User: The target is ketosteroid isomerase-related protein from Lactobacillaceae, and the binder is a nanobody. Both are numbered sequentially along the chain shown.
Target sequence: MNNTDLPQVINQFVEYTNSENSKDFINLFAEEAILNDWGRIFKGRDSISEWNKNENIGKKSRFQILDSHETAVNNWMVQIKVNGNGFNGTGPMEFKISDNHILSIRILPN
Starting nanobody sequence: QVKLEESGGGLVQAGGSLRLSCAASGSISSIKSIGWFRQAPGKEREFVADIGIRDRIKYYADSVKGRFTIYRDNYKNTVYLQMNSLKPEDTAVYYCNARPMFSFTAYWGQGTQVTVSS

Predicted complex (target, then binder):
């Protein structure tokens, strides 16, 4: 269930993943954005695009937002349920954002 | 539950090689990837490499690319880390790590010490 209080870019991250829109998905990220997937670091749009292909849209991931809260200015903790051909489960993702772009995502182990 | 047993650590001269092994047992059908983290004294644990069990996709930290190779024995539940051209900066306790498919909670081994002398 989408949270209407969430920044637009976080809702779009979920929306573009669920619609398999890789082009618009990648454009959500700042050019030097960092995606940290359990310690695996993907820096920049090219690297994040490879992660998206291998782990996310390429695995037909489907996201459902279960809960969210702002932990600091422009820093959001989002509980996401994931289903797909790769990872399936529920866990937290930490988003740092600026204006209309994602600066970083950290997918937490736990 | 999944148990992870590391082996292959030790003392080696700079430029040398070691091979670490991680033997996995238990409920291993639910594991997405197996890999390695390392922790030097006074530093945070950092990712080294992992391999997807089903898709066989490999990831490496930038600091080890071209020197370390991760691979899996197809007939054993064992993942290997071949470490070549070792540097003193590679000195750390190396922990095997298994990432489950259905949980955000990882499994960890007890660690094996790798010491690279200059």
């Amino acid at each position: 269930m989408n949270n209407t209080d969430l920044p637009q870019v976080i809702n779009q991250f979920v929306e573009y993943t669920n619609s398999e829109n890789s082009k618009d998905f990648i454009n959500l990220f700042a050019e030097e954005a960092i995606l940290n997937d359990w310690g695996r670091i993907f820096k920049g749009r090219d690297s994040i695009s490879e992660w998206n292909k291998n782990e996310n849209i390429g695995k037909k991931s489907r996201f459902q937002i279960l809960d969210s809260h702002e932990t600091a200015v422009n820093n959001w903790m989002v509980q996401i349920k994931v289903n797909g051909n790769g990872f399936n489960g529920t866990g937290p993702m930490e988003f740092k954002i600026s204006d209309n772009h994602i600066l970083s995502i950290r997918i937490l182990p736990n | 539950q999944v148990k992870l047993e590391e082996s292959g650590g030790g003392l080696v001269q700079a430029g040398g090689s070691l091979r670490l092994s991680c033997a996995a047992s238990g409920s291993i059908s639910s594991i997405k990837s197996i890999g390695w983290f390392r922790q030097a004294p006074g530093k945070e644990r950092e990712f080294v490499a992992d391999i997807g069990i089903r898709d066989r996709i490999k990831y490496y930290a930038d600091s080890v690319k071209g020197r370390f190779t991760i691979y899996r024995d197809n007939y054993k539940n064992t993942v290997y880390l071949q470490m070549n051209s070792l540097k003193p900066e590679d000195t750390a306790v190396y922990y095997c790590n298994a990432r489950p498919m259905f949980s955000f909670t990882a499994y960890w081994g007890q660690g094996t010490q790798v010491t690279v002398s200059s």
Nothing here is measured: the structures are computed, and the effect of each sequence change is inferred from how a structure prediction model rates the interface.

User: Start with CDR2. Any binding penalty from Y to F at position 59?

Advisor: Yes, and a large one is predicted, so the starting design remains the baseline. In the baseline, the binder's Y59 lies against R40, F42 and E55 of the target and hydrogen-bonds to E55. F keeps the aromatic ring but has no hydroxyl, so the likely problem is that E55 loses a polar partner. The model doesn't place the mutant reliably, so its new contacts can't be read.

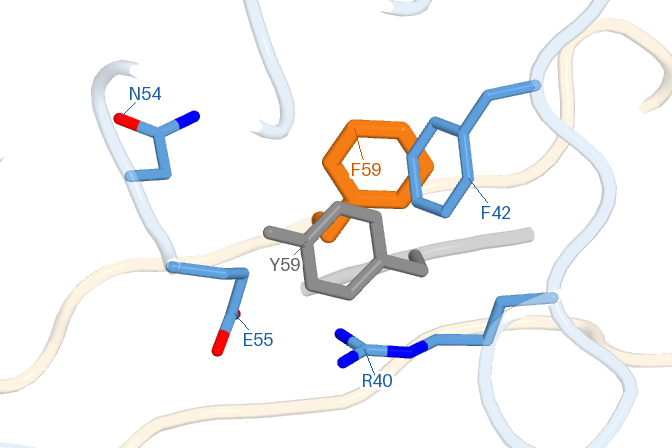
Y to F at position 59, with the old side chain in gray, the new one in orange and the target's R40, F42, N54 and E55 in blue. The close-ups each come from a single predicted structure, whose polar contacts are dashed; the text counts only contacts that most of the models share.

User: Should I prioritize Y to W at position 59 when choosing which binders to make?

Advisor: No particular reason; predicted binding is about unchanged, and the baseline stays. W59 still covers R40, F42 and E55, and it reaches E50, W51 and N54 of the target as well. It also keeps a hydrogen bond to E55, which F cannot make. That may be why W is tolerated here: it is aromatic and still has a polar N-H. The wider contact brings no predicted gain.

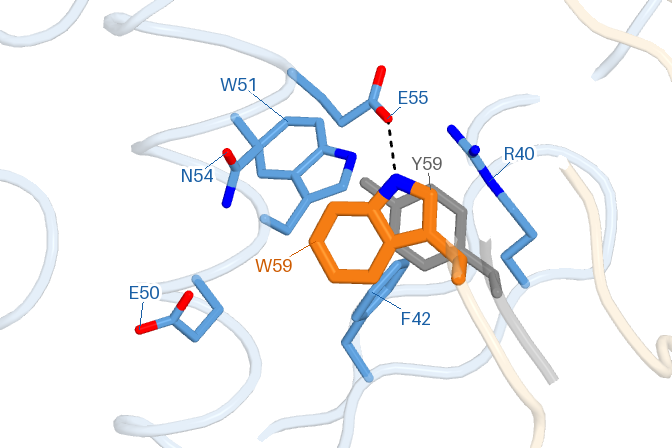
Y to W at position 59, shown with the target's R40, F42, E50, W51, N54 and E55.

User: Now CDR3. R to S at position 99: keep or toss, binding-wise?

Advisor: Toss; binding is predicted to worsen, and the baseline is unchanged. The binder's R99 forms a salt bridge with the target's D37 and rests on W38, though it also sits near the like-charged R40. S99 still touches W38 but has no charge to offer D37. Losing that charge pairing probably costs more than is gained by easing the repulsion from R40.

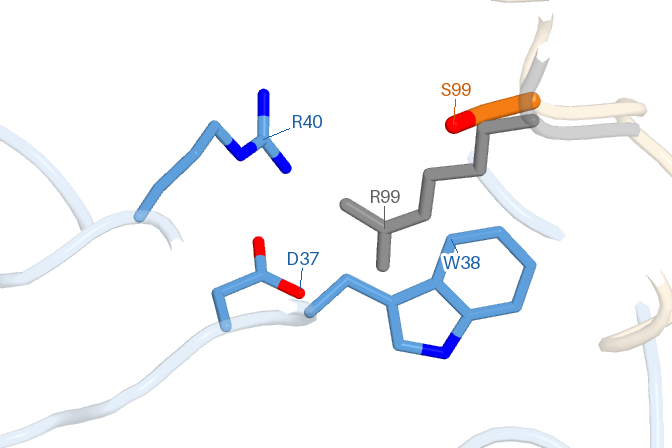
R to S at position 99, shown with the target's D37, W38 and R40.

User: Next is a pair, K to S at position 32 in CDR1 and F to L at position 102 in CDR3. Any binding penalty from making both?

Advisor: None predicted, and no bonus either, so the baseline stays. K32 has a salt bridge with the target's E55 but also lies close to R40, a like charge. S32 has no steady contact with the target. At position 102, L leans on N88 much as F does. Losing the salt bridge may be offset by relief from R40, but with two mutations together, neither one's own effect can be known.

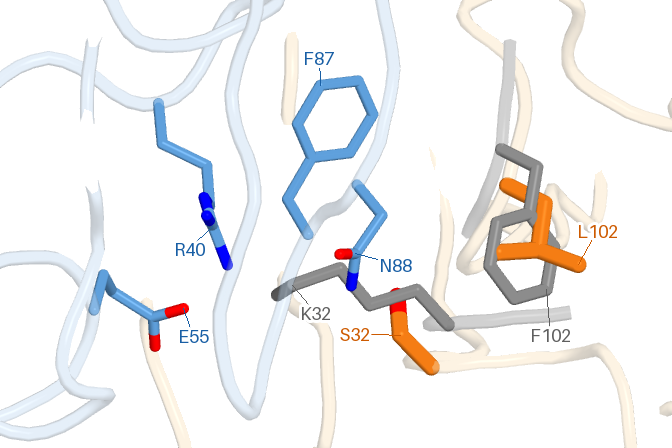
K to S at position 32 and F to L at position 102, shown with the target's R40, E55, F87 and N88.

User: Should I prioritize F to Y at position 104, also in CDR3?

Advisor: No particular reason; the model expects about the same binding, and the baseline holds. F104 sits among W38, F87, T90, G91 and N110 of the target, and its backbone hydrogen-bonds with the backbone of N110. Y104 loses that backbone bond and its contact with N110, but gains contact with G89, P92, L108 and P109. The two rings are similar in size and character, so these gains and losses plausibly cancel.

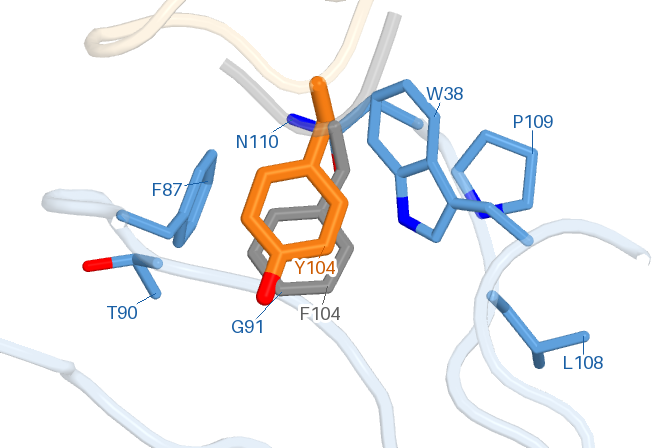
F to Y at position 104, shown with the target's W38, F87, T90, G91, L108, P109 and N110.

User: P to S at position 100 in CDR3: keep or toss?

Advisor: Either. Predicted binding is about the same, and the baseline isn't replaced. P100 only grazes the target's F87, and so does S100. With so little contact before or after, the side chain at this position probably matters little to the interface.

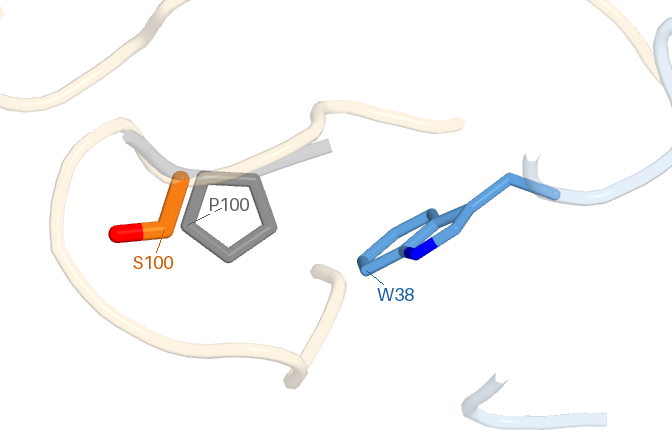
P to S at position 100, shown with the target's W38.

User: Any binding penalty from A to I at position 106, near the end of CDR3?

Advisor: Yes, a penalty is predicted, and the baseline stays. A106 makes only slight contact with the target's W38, while I106 presses against it more fully. More contact with an aromatic residue might be expected to help, so the contacts don't explain this result. One possibility is that the larger side chain is too bulky for the space.

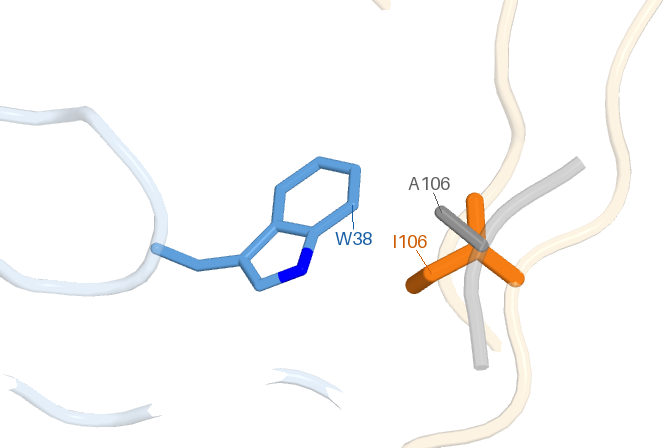
A to I at position 106, shown with the target's W38.

User: Should I prioritize the slightly smaller change, A to V at position 106?

Advisor: No, deprioritize it; binding is again predicted to fall, and the baseline remains. V106 also makes fuller contact with W38 than A106 does, without any predicted benefit. V is smaller than I but still bulkier than A, so this result also fits the idea that space is tight here, though the contacts alone don't show it.

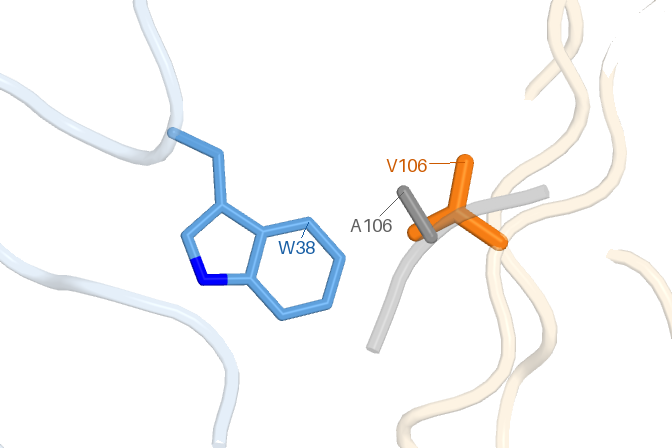
A to V at position 106, shown with the target's W38.

User: Another pair: D to W at position 50 in CDR2, with F to L at position 102. Keep or toss?

Advisor: Toss; predicted binding is far worse, and the baseline stands. D50 forms a salt bridge with the target's R40, and W carries no negative charge to replace it. The model gives no trustworthy placement for this design, so its contacts say nothing. The lost charge at position 50 is the likelier culprit, since F to L at 102 is also in the neutral pair with K32S, but the two mutations aren't separated here.

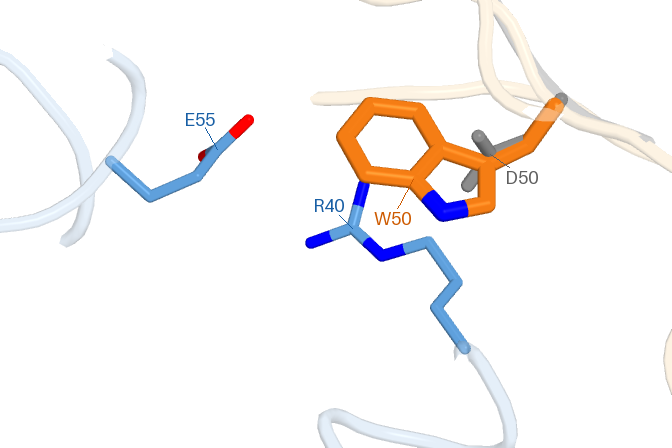
D to W at position 50, laid onto the earlier design's pose, with the target's R40 and E55.

User: Any binding penalty from F to N at position 102?

Advisor: None; it's a predicted bonus, and this design becomes the new baseline. F102 rests on the target's N88, whereas N102 only brushes it, so the amount of contact doesn't account for the gain. A tentative reason is polarity: an amide side chain may suit a polar neighbor such as N88 better than a greasy ring does.

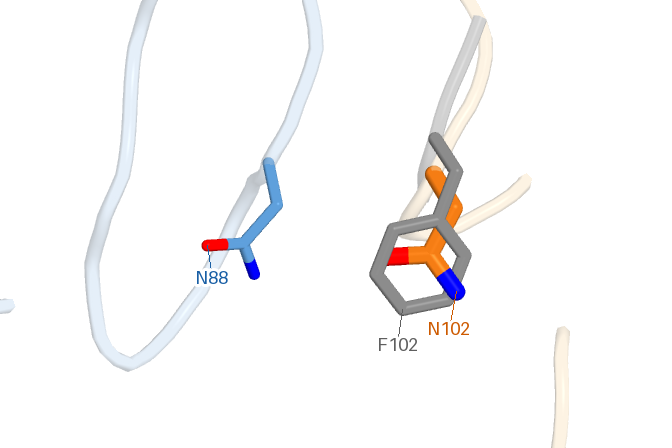
F to N at position 102, shown with the target's N88.

User: With N102 in place, should I prioritize S to F at position 103, the next residue along?

Advisor: No, deprioritize it; binding is predicted to fall, and the N102 design stays the baseline. S103 lightly touches F87 and N88 of the target. F103 adds only a light touch on W38, and elsewhere the binder's Y59 loses a hydrogen bond to N54. A large hydrophobic side chain that finds so little to rest on is probably a poor trade for a small polar one.

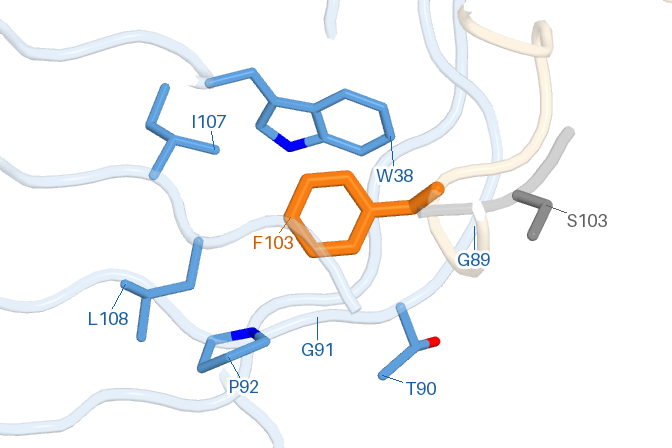
S to F at position 103, shown with the target's W38, G89, T90, G91, P92, I107 and L108.

User: I to T at position 57 in CDR2: keep or toss?

Advisor: Toss; the model expects weaker binding, and the baseline doesn't change. I57 sits against the target's N54, but T57 has no steady contact with the target. Y59's hydrogen bond to N54 disappears too. The shorter, more polar T probably can't fill the space that I covers beside N54.

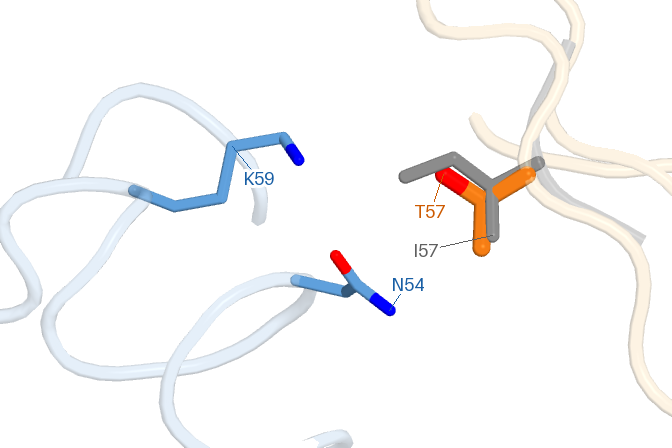
I to T at position 57, shown with the target's N54 and K59.

User: Any binding penalty from S to A at position 33 in CDR1?

Advisor: None; a bonus is predicted, and this mutation joins N102 in the new baseline. The contacts don't explain it. Neither S33 nor A33 steadily touches the target, and Y59's hydrogen bond to N54 is actually lost. Any benefit may be indirect, through the nanobody's own packing, but nothing in the interface shows that.

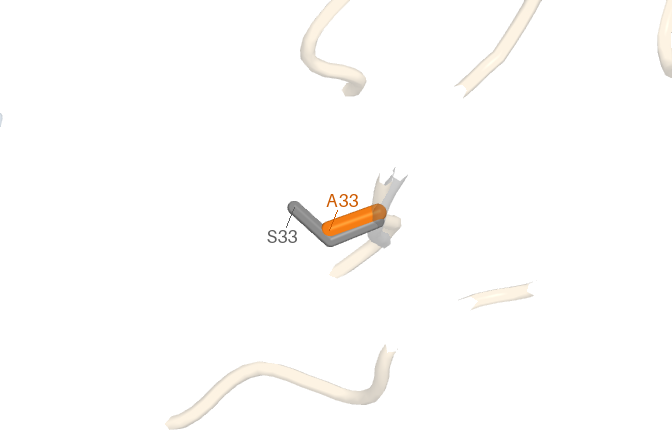
S to A at position 33, with no target residue close enough to be drawn.

User: Should I prioritize D to S at position 55 in CDR2 together with N to S at position 102?

Advisor: No, deprioritize the pair; predicted binding falls a long way, and the baseline stays. D55 forms a salt bridge with the target's K59, despite sitting near the like-charged E55. S55 has no steady contact with the target. S102 makes only light contact, with F87 and N88. Loss of the charge pairing with K59 is a reasonable suspect, but this design can't separate it from the change at 102.

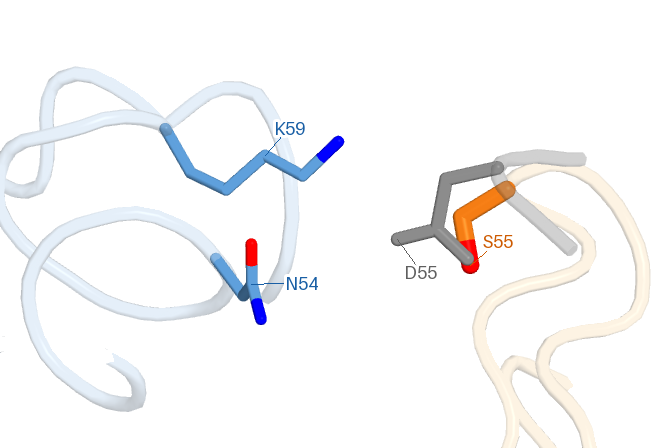
D to S at position 55, shown with the target's N54 and K59.

User: I to T at position 57 again, now on the baseline that has A33 and N102. Keep or toss?

Advisor: Toss; binding is predicted to worsen here as well, so the baseline is kept. I57's contact with N54 gives way to a light touch on the target's E55. The binder's K32 also moves out of contact with G86 and away from R40. As before, T probably offers too little hydrophobic surface to stand in for I.

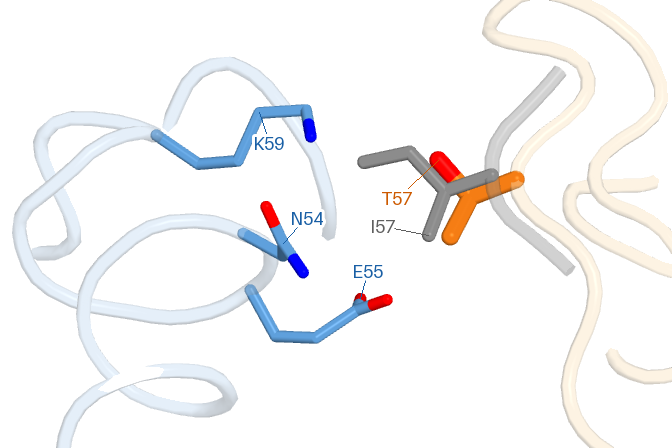
I to T at position 57 on the newer baseline, shown with the target's N54, E55 and K59.

User: Any binding penalty from R to Y at position 99?

Advisor: Yes, a large one is predicted, and the baseline stays. In this baseline, R99 pairs with the target's D37 through a salt bridge, hydrogen-bonds to the backbone of D37 and W38, and lies along W38 and R40. Y99 keeps its contact with W38, including a hydrogen bond to the backbone there, but loses D37. An aromatic ring near W38 apparently can't make up for the missing positive charge.

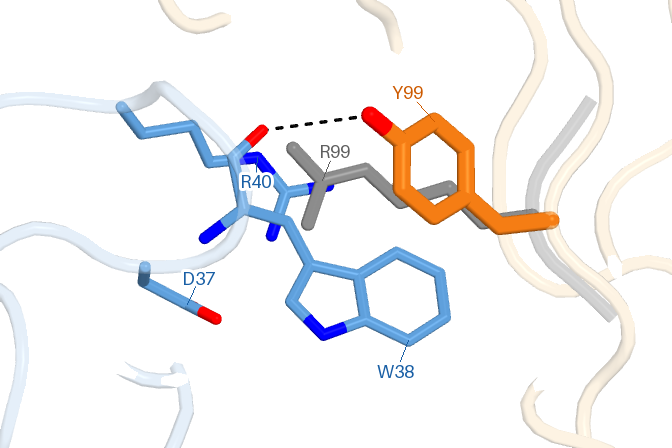
R to Y at position 99, shown with the target's D37, W38 and R40.

User: Should I prioritize D to I at position 55, this time with no other change?

Advisor: No, deprioritize it; predicted binding is far worse, and the baseline remains. I55 just touches K59, where D55 has a salt bridge, and the binder's R99 no longer lies against R40. Because this mutation is tested alone, the predicted loss does belong to position 55. A greasy side chain can't balance the positive charge of K59, which is the probable reason.

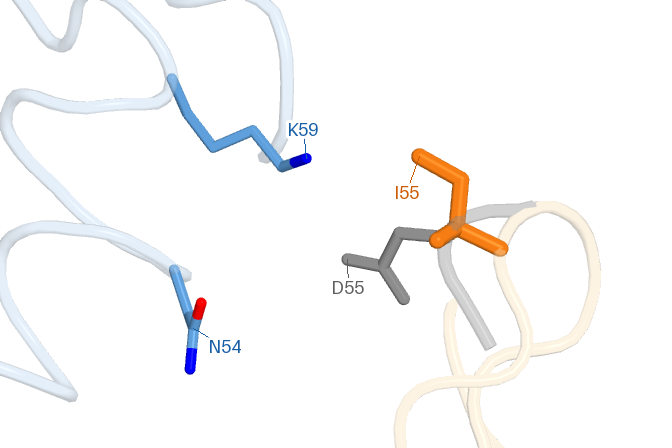
D to I at position 55, shown with the target's N54 and K59.

User: Two CDR3 changes together: M to Q at position 101 and F to S at position 104. Keep or toss?

Advisor: Keep; binding is predicted to improve, and the pair enters the new baseline. Q101 keeps M101's backbone pairing with N88, and its side chain adds a hydrogen bond to the backbone of G86. S104 gives up most of F104's broad contact but keeps the backbone bond with N110, and its side chain hydrogen-bonds to the backbone of T90. N102 now hydrogen-bonds to N88 as well. The new polar contacts may outweigh the lost hydrophobic ones, but the credit can't be divided between the two mutations.

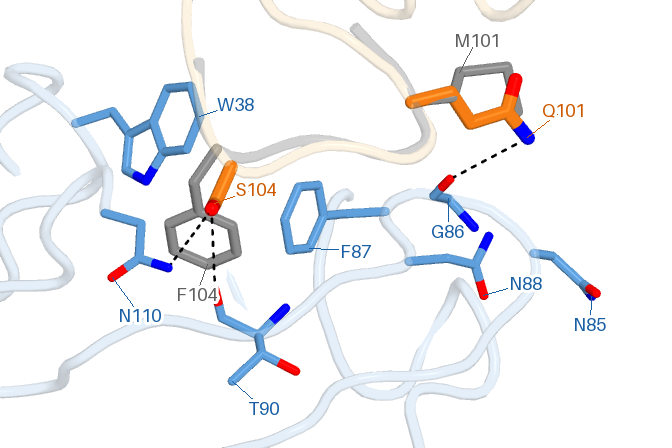
M to Q at position 101 and F to S at position 104, shown with the target's W38, N85, G86, F87, N88, T90 and N110.

User: Any binding penalty from D to N at position 50 combined with A to T at position 106?

Advisor: Yes, a large one is predicted, and the baseline is left as it is. N is close to D in size but has no charge, so it can't keep the salt bridge with the target's R40. That is a likely cause, though T at 106 is also bulkier than A and may contribute. The modelled placement is too uncertain to show what either new residue touches.

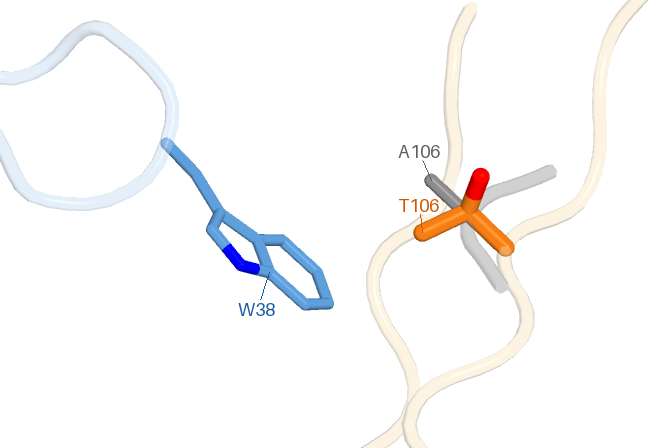
A to T at position 106, shown with the target's W38.

User: Which design is the best overall, then?

Advisor: The baseline that carries A33, Q101, N102 and S104. Its binding is predicted to be far better than the starting design's, and its modelled interface is confident.
Best design sequence: QVKLEESGGGLVQAGGSLRLSCAASGSISSIKAIGWFRQAPGKEREFVADIGIRDRIKYYADSVKGRFTIYRDNYKNTVYLQMNSLKPEDTAVYYCNARPQNSSTAYWGQGTQVTVSS

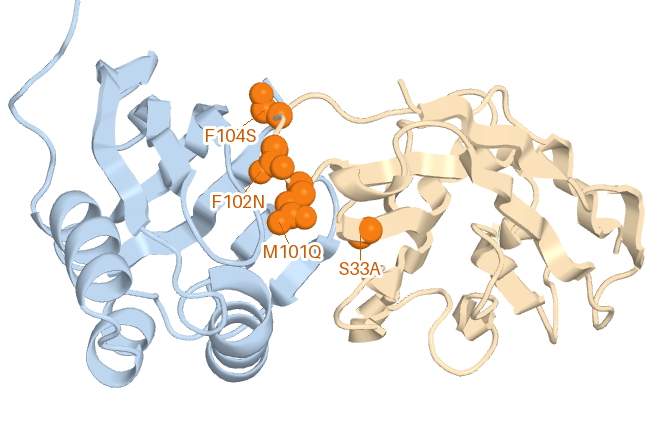
The whole final complex, with the target in pale blue, the binder in pale orange and the side chains that differ from the start as orange spheres.

User: So what does this target want from a binder?

Advisor: The predictions favor matched charges first. The target's D37 wants a positive side chain, supplied by R99; both S and Y there are predicted to bind worse. K59 wants a negative one, supplied by D55, and I in its place is heavily penalized. R40 appears to want D50 too, but both changes at that position come with a second mutation, so that lesson is less certain. K32 pairs with E55, yet replacing it, alongside a change at 102, costs nothing in the predictions, so its value remains open.

Next comes shape with the right polarity. Position 59 favors an aromatic side chain that can also hydrogen-bond to E55: Y and W both serve, F does not. Position 57 favors a hydrophobic side chain against N54, and T is predicted to be worse on two different baselines.

Along G86 to N110, CDR3 seems to do well with small or polar side chains. N at 102 is favored over F, and the pair Q101 and S104 is favored together, with hydrogen bonds to the target's backbone at G86 and T90. What to avoid is added bulk: F at 103, and I or V at 106, are all predicted to hurt, even where they touch more of the target. More contact is not, by itself, a sign of better predicted binding here.